A phenylalanine projects from a loop of the target, a PD-(D/E)XK endonuclease-like domain-containing protein from Lentisphaera, and the first helix of an 82-residue minibinder lies against it. The site continues across a hydrophobic patch and into a polar cleft. No binding was measured, so every structure and effect described here is a model's prediction.

Target sequence: MSHIISDDIYLLKEEHEYKLKSDPSAEFTSCTTFIKQFFSPFNADAVAQKLVSSVPKYAEMTIEELKDEWTAAADHGTQVHEELEEYILSGAEPKEDKGIAGKNWLIENIDLEKFTLYPEVIIFCKELKLAGTIDLIAQHKKSGSLLLFDWKTNKRINKRAFRGERGIHPASEQLDDCNFNHYSAQLSLYRYLLENNYNCKIHRQIILHLDETKSNVIDCDYLESTIHKMLEVL

Starting binder: GVDVASLTEEELEAYIDRHFSDDPDDGDGWFGPYRRRQRRRLRVLEVLSREEIAAMSDAELKAFMNEFLDADEEDVAWVRRR

Predicted structure:
């Protein structure tokens, strides 16, 4: 892992900018930003308006209140990611139920005699101008092979799109426009970068879907041909 | 593009699920930029008291807020309501 983990690359979270200390002129697109161009954008105002105008349980809310609820849920999810990072790095106990569920899953399923855990690993490629942060890497000590994990606090992971909706680009038209495929593409791009720019071996790519009482393992296929097509836009 | 006006409640919730992001590395989707803007709005409330805000005109408050974000009239209204 010492050849992957670098103190040269860092993320300015408020600006959402990846920077190299050794080359301040280097510019990067985040992997999540890169993937989003292949799927339809979110029309948040239209959705919020439709919910408050047409669905009784939202009728007492303003559009702003509804958007604030969505972002509060996202902020809570980010807090869970941070608790799990701190648990792995320092043993600090998670306080949120989903954080406790993630910790319990790690204890029950990852043998620390065989694996080393690395949270929040930043990877990049200067040639492609891509960078990303991997939530968790488990490295098998004997073989050096990697497991990639992504924490998700979503209500649901949908494997199909409603109304058969698909990606909006020739590279993504074969994929349902659903969060499972967005996350699978993201993890596949991380794998591509690790295999091609870091000379790593990746064994599995996993979403850990965190519920308040348990964690659900969702294996993601390597979308290799899709990633190659997506990268052609660069 | 999806025709949002035609979606059922279940489809609207699935549409939100499609775009939901808890990722600390926020992208250019709606959630990342919106959450960053909300944090900048809250930073104003950490610096100014409610009494100080009430004593400012909208123009004065907007000018102050421009140190934290490229403020518009909705940002001013949001801060006053909080």
């Amino acid at each position: 892992m010492s050849h992957i983990i670098s103190d040269d690359i860092y993320l300015l979270k408020e600006e959402h900018e990846y920077k190299l200390k050794s080359d301040p002129s280097a510019e990067f697109t985040s992997c999540t930003t890169f993937i989003k161009q292949f799927f339809s954008p979110f029309n948040a105002d239209a959705v919020a308006q439709k919910l408050v105008s047409s669905v009784p349980k939202y009728a007492e809310m303003t559009i702003e209140e509804l958007k604030d609820e969505w972002t509060a849920a996202a902020d809570h999810g980010t807090q869970v990611h941070e608790e799990l990072e701190e648990y792995i790095l320092s043993g600090a106990e998670p306080k949120e139920d989903k954080g406790i569920a993630g910790k319990n899953w790690l204890i029950e399923n990852i043998d620390l005699e065989k694996f080393t855990l690395y949270p929040e690993v930043i990877i990049f490629c200067k040639e492609l101008k891509l960078a990303g942060t991997i939530d968790l890497i488990a490295q098998h000590k004997k073989s050096g092979s990697l497991l990639l994990f992504d924490w998700k606090t979503n209500k649901r992971i949908n494997k199909r799109a409603f109304r058969g909706e698909r990606g909006i680009h020739p590279a993504s038209e074969q994929l349902d426009d659903c969060n499972f495929n967005h996350y699978s593409a993201q993890l596949s791009l991380y794998r591509y970068l690790l295999e091609n720019n870091y000379n790593c071996k990746i064994h599995r790519q996993i979403i850990l879907h965190l519920d308040e009482t348990k964690s659900n393992v969702i294996d993601c296929d390597y979308l290799e041909s899709t990633i190659h097509k997506m990268l052609e836009v660069l | 593009g999806v025709d949002v006006a035609s979606l059922t409640e279940e489809e609207l919730e699935a549409y939100i699920d499609r775009h939901f992001s808890d990722d600390p590395d926020d992208g250019d989707g709606w959630f990342g930029p919106y959450r960053r803007r909300q944090r900048r709005r809250l930073r104003v409330l950490e610096v100014l008291s409610r009494e100080e805000i009430a004593a400012m005109s909208d123009a004065e408050l907007k000018a102050f807020m421009n140190e934290f974000l490229d403020a518009d009239e909705e940002d001013v209204a949001w801060v006053r309501r909080r």

Each round mutates the template, the best binder so far, and is judged against it. Mutated residues always belong to the binder.

Round 1 is Leu7→Met + Ile16→Lys + Tyr34→Thr. Leu7 packs against the target's Phe162 and Arg163, Ile16 against its Phe42, Val47 and Trp70, and Tyr34 against its Lys67 and Thr71. Computed binding goes down sharply, and the template stays. Met7 loses Arg163, Lys16 loses Val47, and Thr34 only grazes Thr71. Placing lysine's charge in a hydrophobic patch is a plausible cause, though no mutation is isolated.

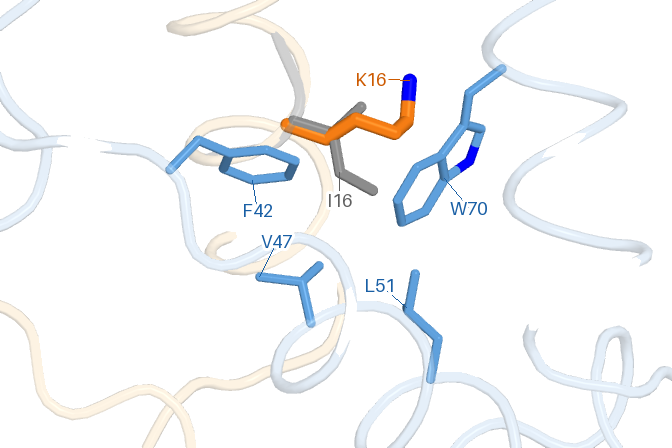
Ile16→Lys beside the target's Phe42, Val47, Leu51 and Trp70, with the old side chain gray, the new one orange and target residues blue. In every panel, a dashed line is a polar contact in that particular model; the text goes by what most predictions agree on, which may be fewer bonds.

Round 2 is Ala14→Gln + Tyr15→Glu + Pro33→Arg. Ala14 touches the target's Phe162. Tyr15 packs on Phe42, Val47 and Phe162 and hydrogen-bonds to the backbone of Pro41 and Asn43, while Pro33 has no steady partner. Predicted affinity rises, and this becomes the template. Gln14 keeps Phe162, Glu15 keeps only Phe42 and Phe162, and Arg33 stays clear of the target. Removing proline may steady the binder's second helix and the preceding loop, where Gly27 and Asp28 gain hydrogen bonds to the target's His16, but the credit cannot be divided.

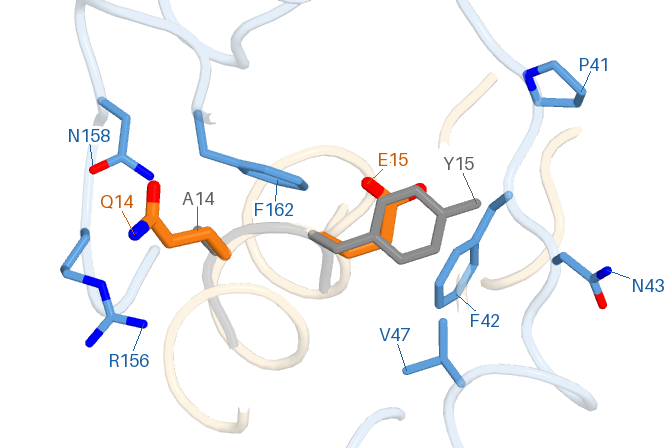
Tyr15→Glu and Ala14→Gln near the target's Pro41, Phe42, Asn43, Val47 and Phe162.

Round 3, Gln14→Ala, restores the original residue where glutamine rests on the target's Phe162. Computed binding holds level, so the template keeps Gln14. Alanine reaches the same ring, suggesting that the previous gain comes from Glu15, Arg33 or both.

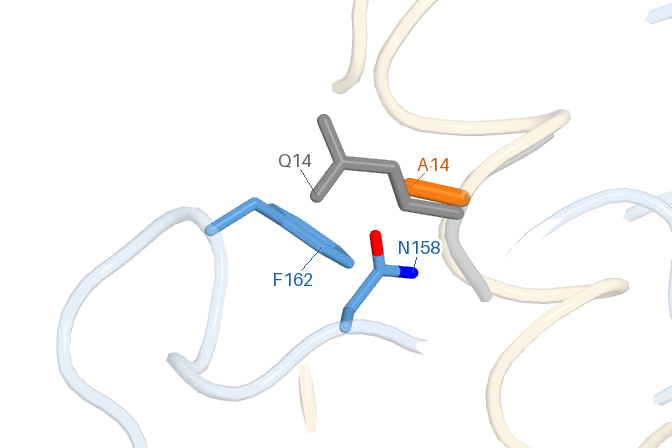
Gln14→Ala beside the target's Asn158 and Phe162.

Round 4, Glu9→Gln, alters a residue that touches the target's Val55 and forms a salt bridge with its Lys57. Predicted affinity is essentially unchanged. Gln9 still meets Val55, but both its salt bridge and that of the binder's Glu13 to Lys57 disappear. These ion pairs probably add little, as is common where water competes.

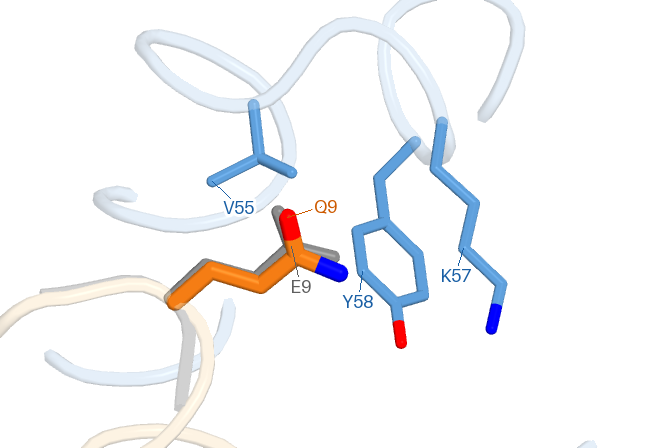
Glu9→Gln with the target's Val55, Lys57 and Tyr58.

Round 5 is Ile16→Val + Glu73→Pro + Val79→Ile. Ile16 now lies against the target's Val47 and Trp70, and the other two, in the binder's fifth helix, make no lasting contact. The set is expected neither to enhance nor to reduce affinity. Val16 retains only Trp70, while Pro73 and Ile79 remain off the interface.

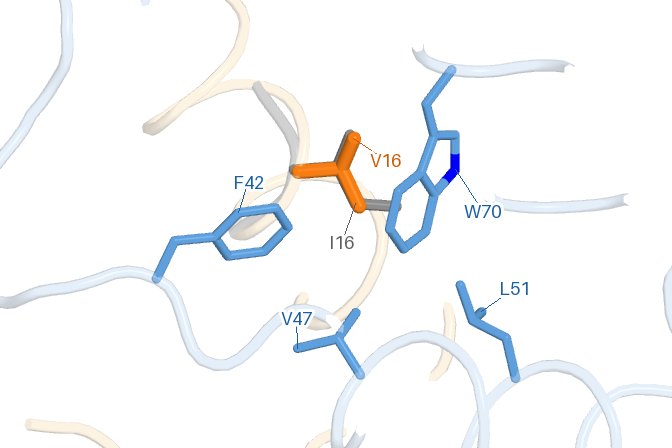
Ile16→Val among the target's Phe42, Val47, Leu51 and Trp70.

Round 6 makes Ile16→Val alone, at the same contact with the target's Val47 and Trp70. Computed binding stays about where it was, and Ile16 is retained. Valine again gives up Val47. Together with round 1, this suggests that staying nonpolar matters more here than exact size.

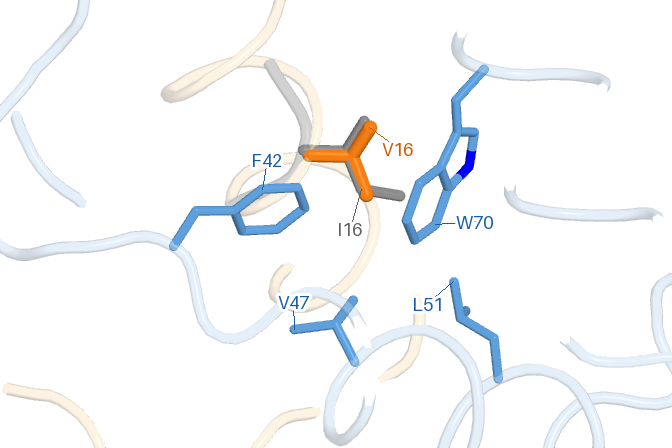
The single mutation Ile16→Val near the target's Phe42, Val47, Leu51 and Trp70.

In round 7, Val47→Ala shortens a residue in the binder's second helix that has no steady target contact. Predicted affinity hardly moves. Alanine makes no contact either, which probably explains the indifference.

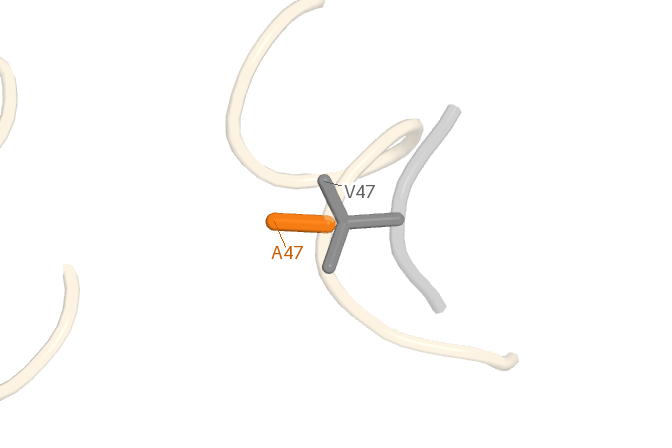
Val47→Ala in the binder, with no target residue close enough to draw.

Round 8 is Leu7→Met + Glu11→Leu + Arg40→Lys. Leu7 and Glu11 both pack on the target's Phe162 and Arg163, with Glu11 also salt-bridged to Arg163, and Arg40 brushes its Glu14. Computed binding is comparable, and nothing is carried forward. Met7 keeps only Arg163, Leu11 packs on both partners, and Lys40 loses touch. The salt bridge seems dispensable, at least with leucine covering the same surface.

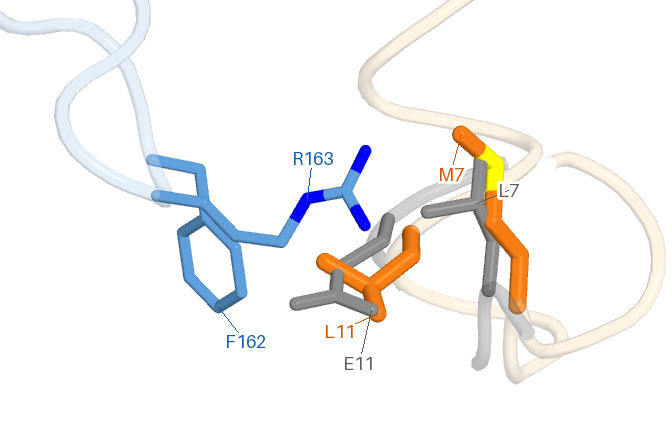
Leu7→Met and Glu11→Leu against the target's Phe162 and Arg163.

Round 9, Ser6→Asp, changes a loop residue that hydrogen-bonds to the target's Arg163 through both side chain and backbone. No real shift in affinity is predicted. Asp6 keeps only the backbone bond and forms no salt bridge, so an opposite charge nearby is evidently not enough.

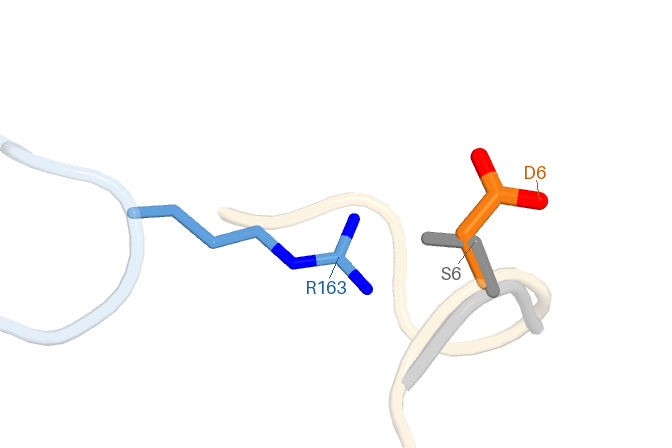
Ser6→Asp next to the target's Arg163.

Round 10 is Glu11→Lys + Phe20→Leu + Tyr34→Trp. Glu11 contacts the target's Phe162 and Arg163. Phe20 packs on Ala73, Ala74 and Asn154, its backbone bonded to Tyr183. Tyr34 now hydrogen-bonds to Glu64 and Asp68 while lying on Lys67 and Thr71. Predicted affinity falls steeply, and the mutations are dropped. Lys11 trades Arg163 for a salt bridge to the target's Glu165, Trp34 keeps most of tyrosine's partners, and Leu20 touches only Ala74. The lost aromatic fit at position 20 is a likely cause, although the reversed charge or tryptophan's bulk may contribute.

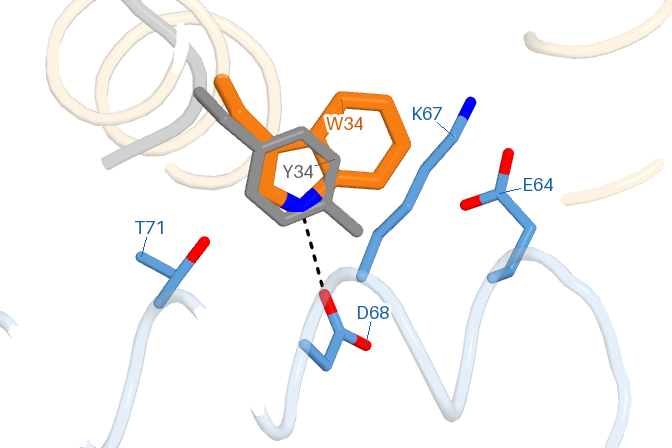
Tyr34→Trp beside the target's Glu64, Lys67, Asp68 and Thr71.

Round 11 is Glu11→Ser + Gln14→Phe + Phe31→Val. Glu11 meets the target's Phe162 and Arg163, Gln14 meets Phe162, and Phe31 sits against Phe42, Trp70, Thr71 and Ala74. The combination is expected to reduce affinity, so the template stands. Ser11 loses Arg163, Phe14 spreads onto Asn158, Ala161 and Cys178, and Val31 reaches neither Phe42 nor Trp70. Losing that aromatic packing may outweigh the added surface, but the effects are not separated.

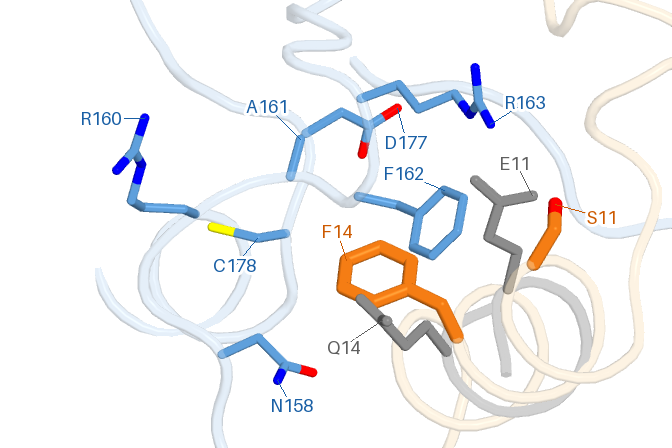
Gln14→Phe and Glu11→Ser near the target's Asn158, Ala161, Phe162, Arg163 and Cys178.

Round 12, Arg40→Asn, replaces a residue in marginal contact with the target's Glu14. Computed binding remains much the same. Asn40 has no steady partner, and so faint a contact was probably worth little.

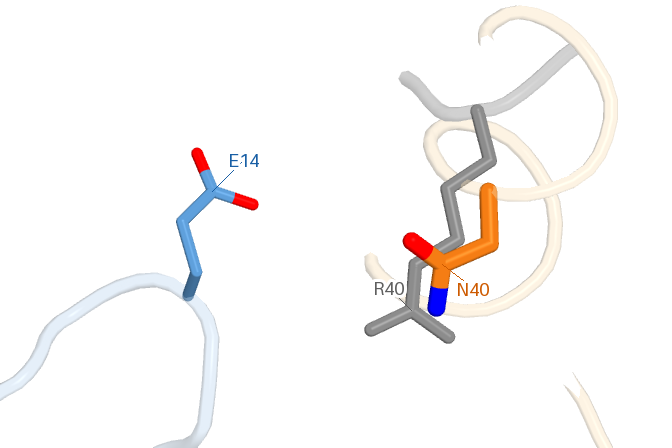
Arg40→Asn near the target's Glu14.

Round 13, Asp25→Ile, concerns the binder's loop in the cleft, where Asp25 touches the target's Thr133 and bonds through its backbone to His16 and Thr32. The change leaves predicted affinity level. Ile25 loses those bonds and packs on the target's Leu11 and Thr133, perhaps an even exchange of polar for nonpolar contact.

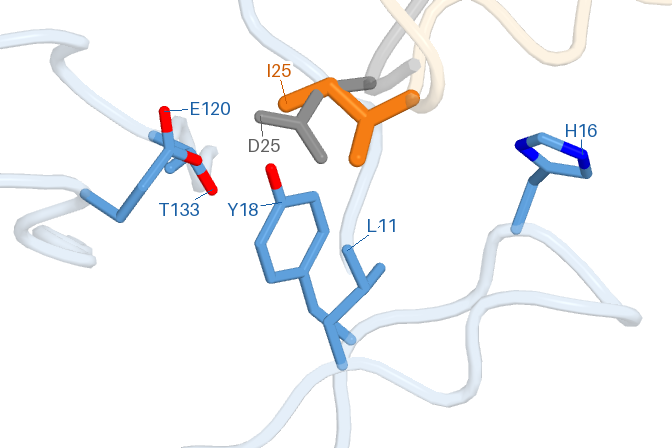
Asp25→Ile among the target's Leu11, His16, Tyr18 and Thr133.

Round 14, Arg39→His, acts on a helix residue salt-bridged to the target's Glu14. The expected effect on affinity is negligible, and the template is still that of round 2. His39 hydrogen-bonds to the target's Asp75 instead, so this acidic edge appears to accept either arrangement.

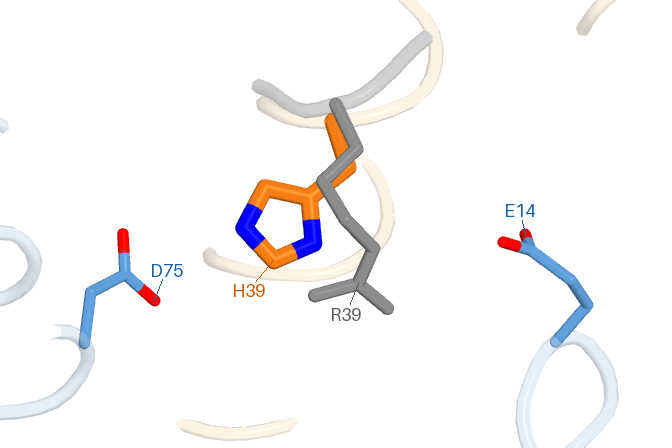
Arg39→His with the target's Glu14 and Asp75.

Round 15, Tyr34→Ala, removes the ring that packs on the target's Lys67 and Thr71 and hydrogen-bonds to its Glu64 and Asp68. Computed binding goes up, making this the new template. Ala34 touches only Thr71, so its own contacts do not explain the gain. Elsewhere, the binder's Arg18 regains the target's Ser40 and Phe162, and its Asp23 pairs with Lys152. A small, helix-favoring residue may let the binder seat better, a combination that neither threonine nor tryptophan offers.

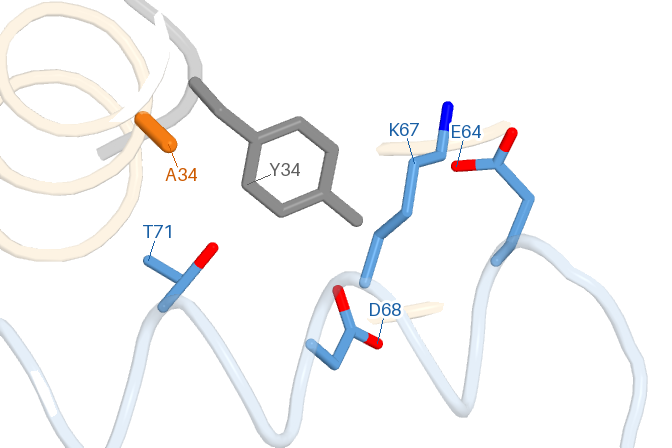
Tyr34→Ala facing the target's Glu64, Lys67, Asp68 and Thr71.

The best design overall carries Ala14→Gln + Tyr15→Glu + Pro33→Arg + Tyr34→Ala. Its interface is confidently modelled, and its predicted affinity is far above that of the start.

Final binder: GVDVASLTEEELEQEIDRHFSDDPDDGDGWFGRARRRQRRRLRVLEVLSREEIAAMSDAELKAFMNEFLDADEEDVAWVRRR

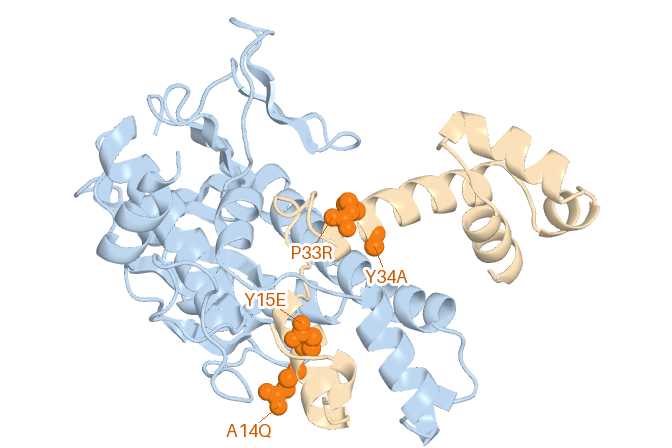
The final complex, with the target pale blue, the binder pale orange and the side chains that differ from the start as orange spheres.

The predictions favor a binder that covers the target's hydrophobic surfaces: Leu12 against its Val47 and Leu51, isoleucine or valine at 16 against Trp70, Phe20 against Ala73 and Ala74, and Trp30 and Phe31 against Phe42 and Trp70. The binder's first helix should also lie along the target's Phe162, where alanine or glutamine serves at position 14.

The modelled polar anchors, never mutated here, are the binder's Asp17 at the target's Arg156, Arg18 at its Glu165 and Asp177, and Asp22 at its His81 and Thr153. Alanine is favored over tyrosine at binder position 34, and Glu15 with Arg33 is favored as a pair. Positions 6, 9, 25, 39 and 40 tolerate the substitutions tried, with no predicted benefit.

The changes to avoid are a charge at 16 and smaller aliphatic residues at 20 or 31, though each was seen only alongside other mutations.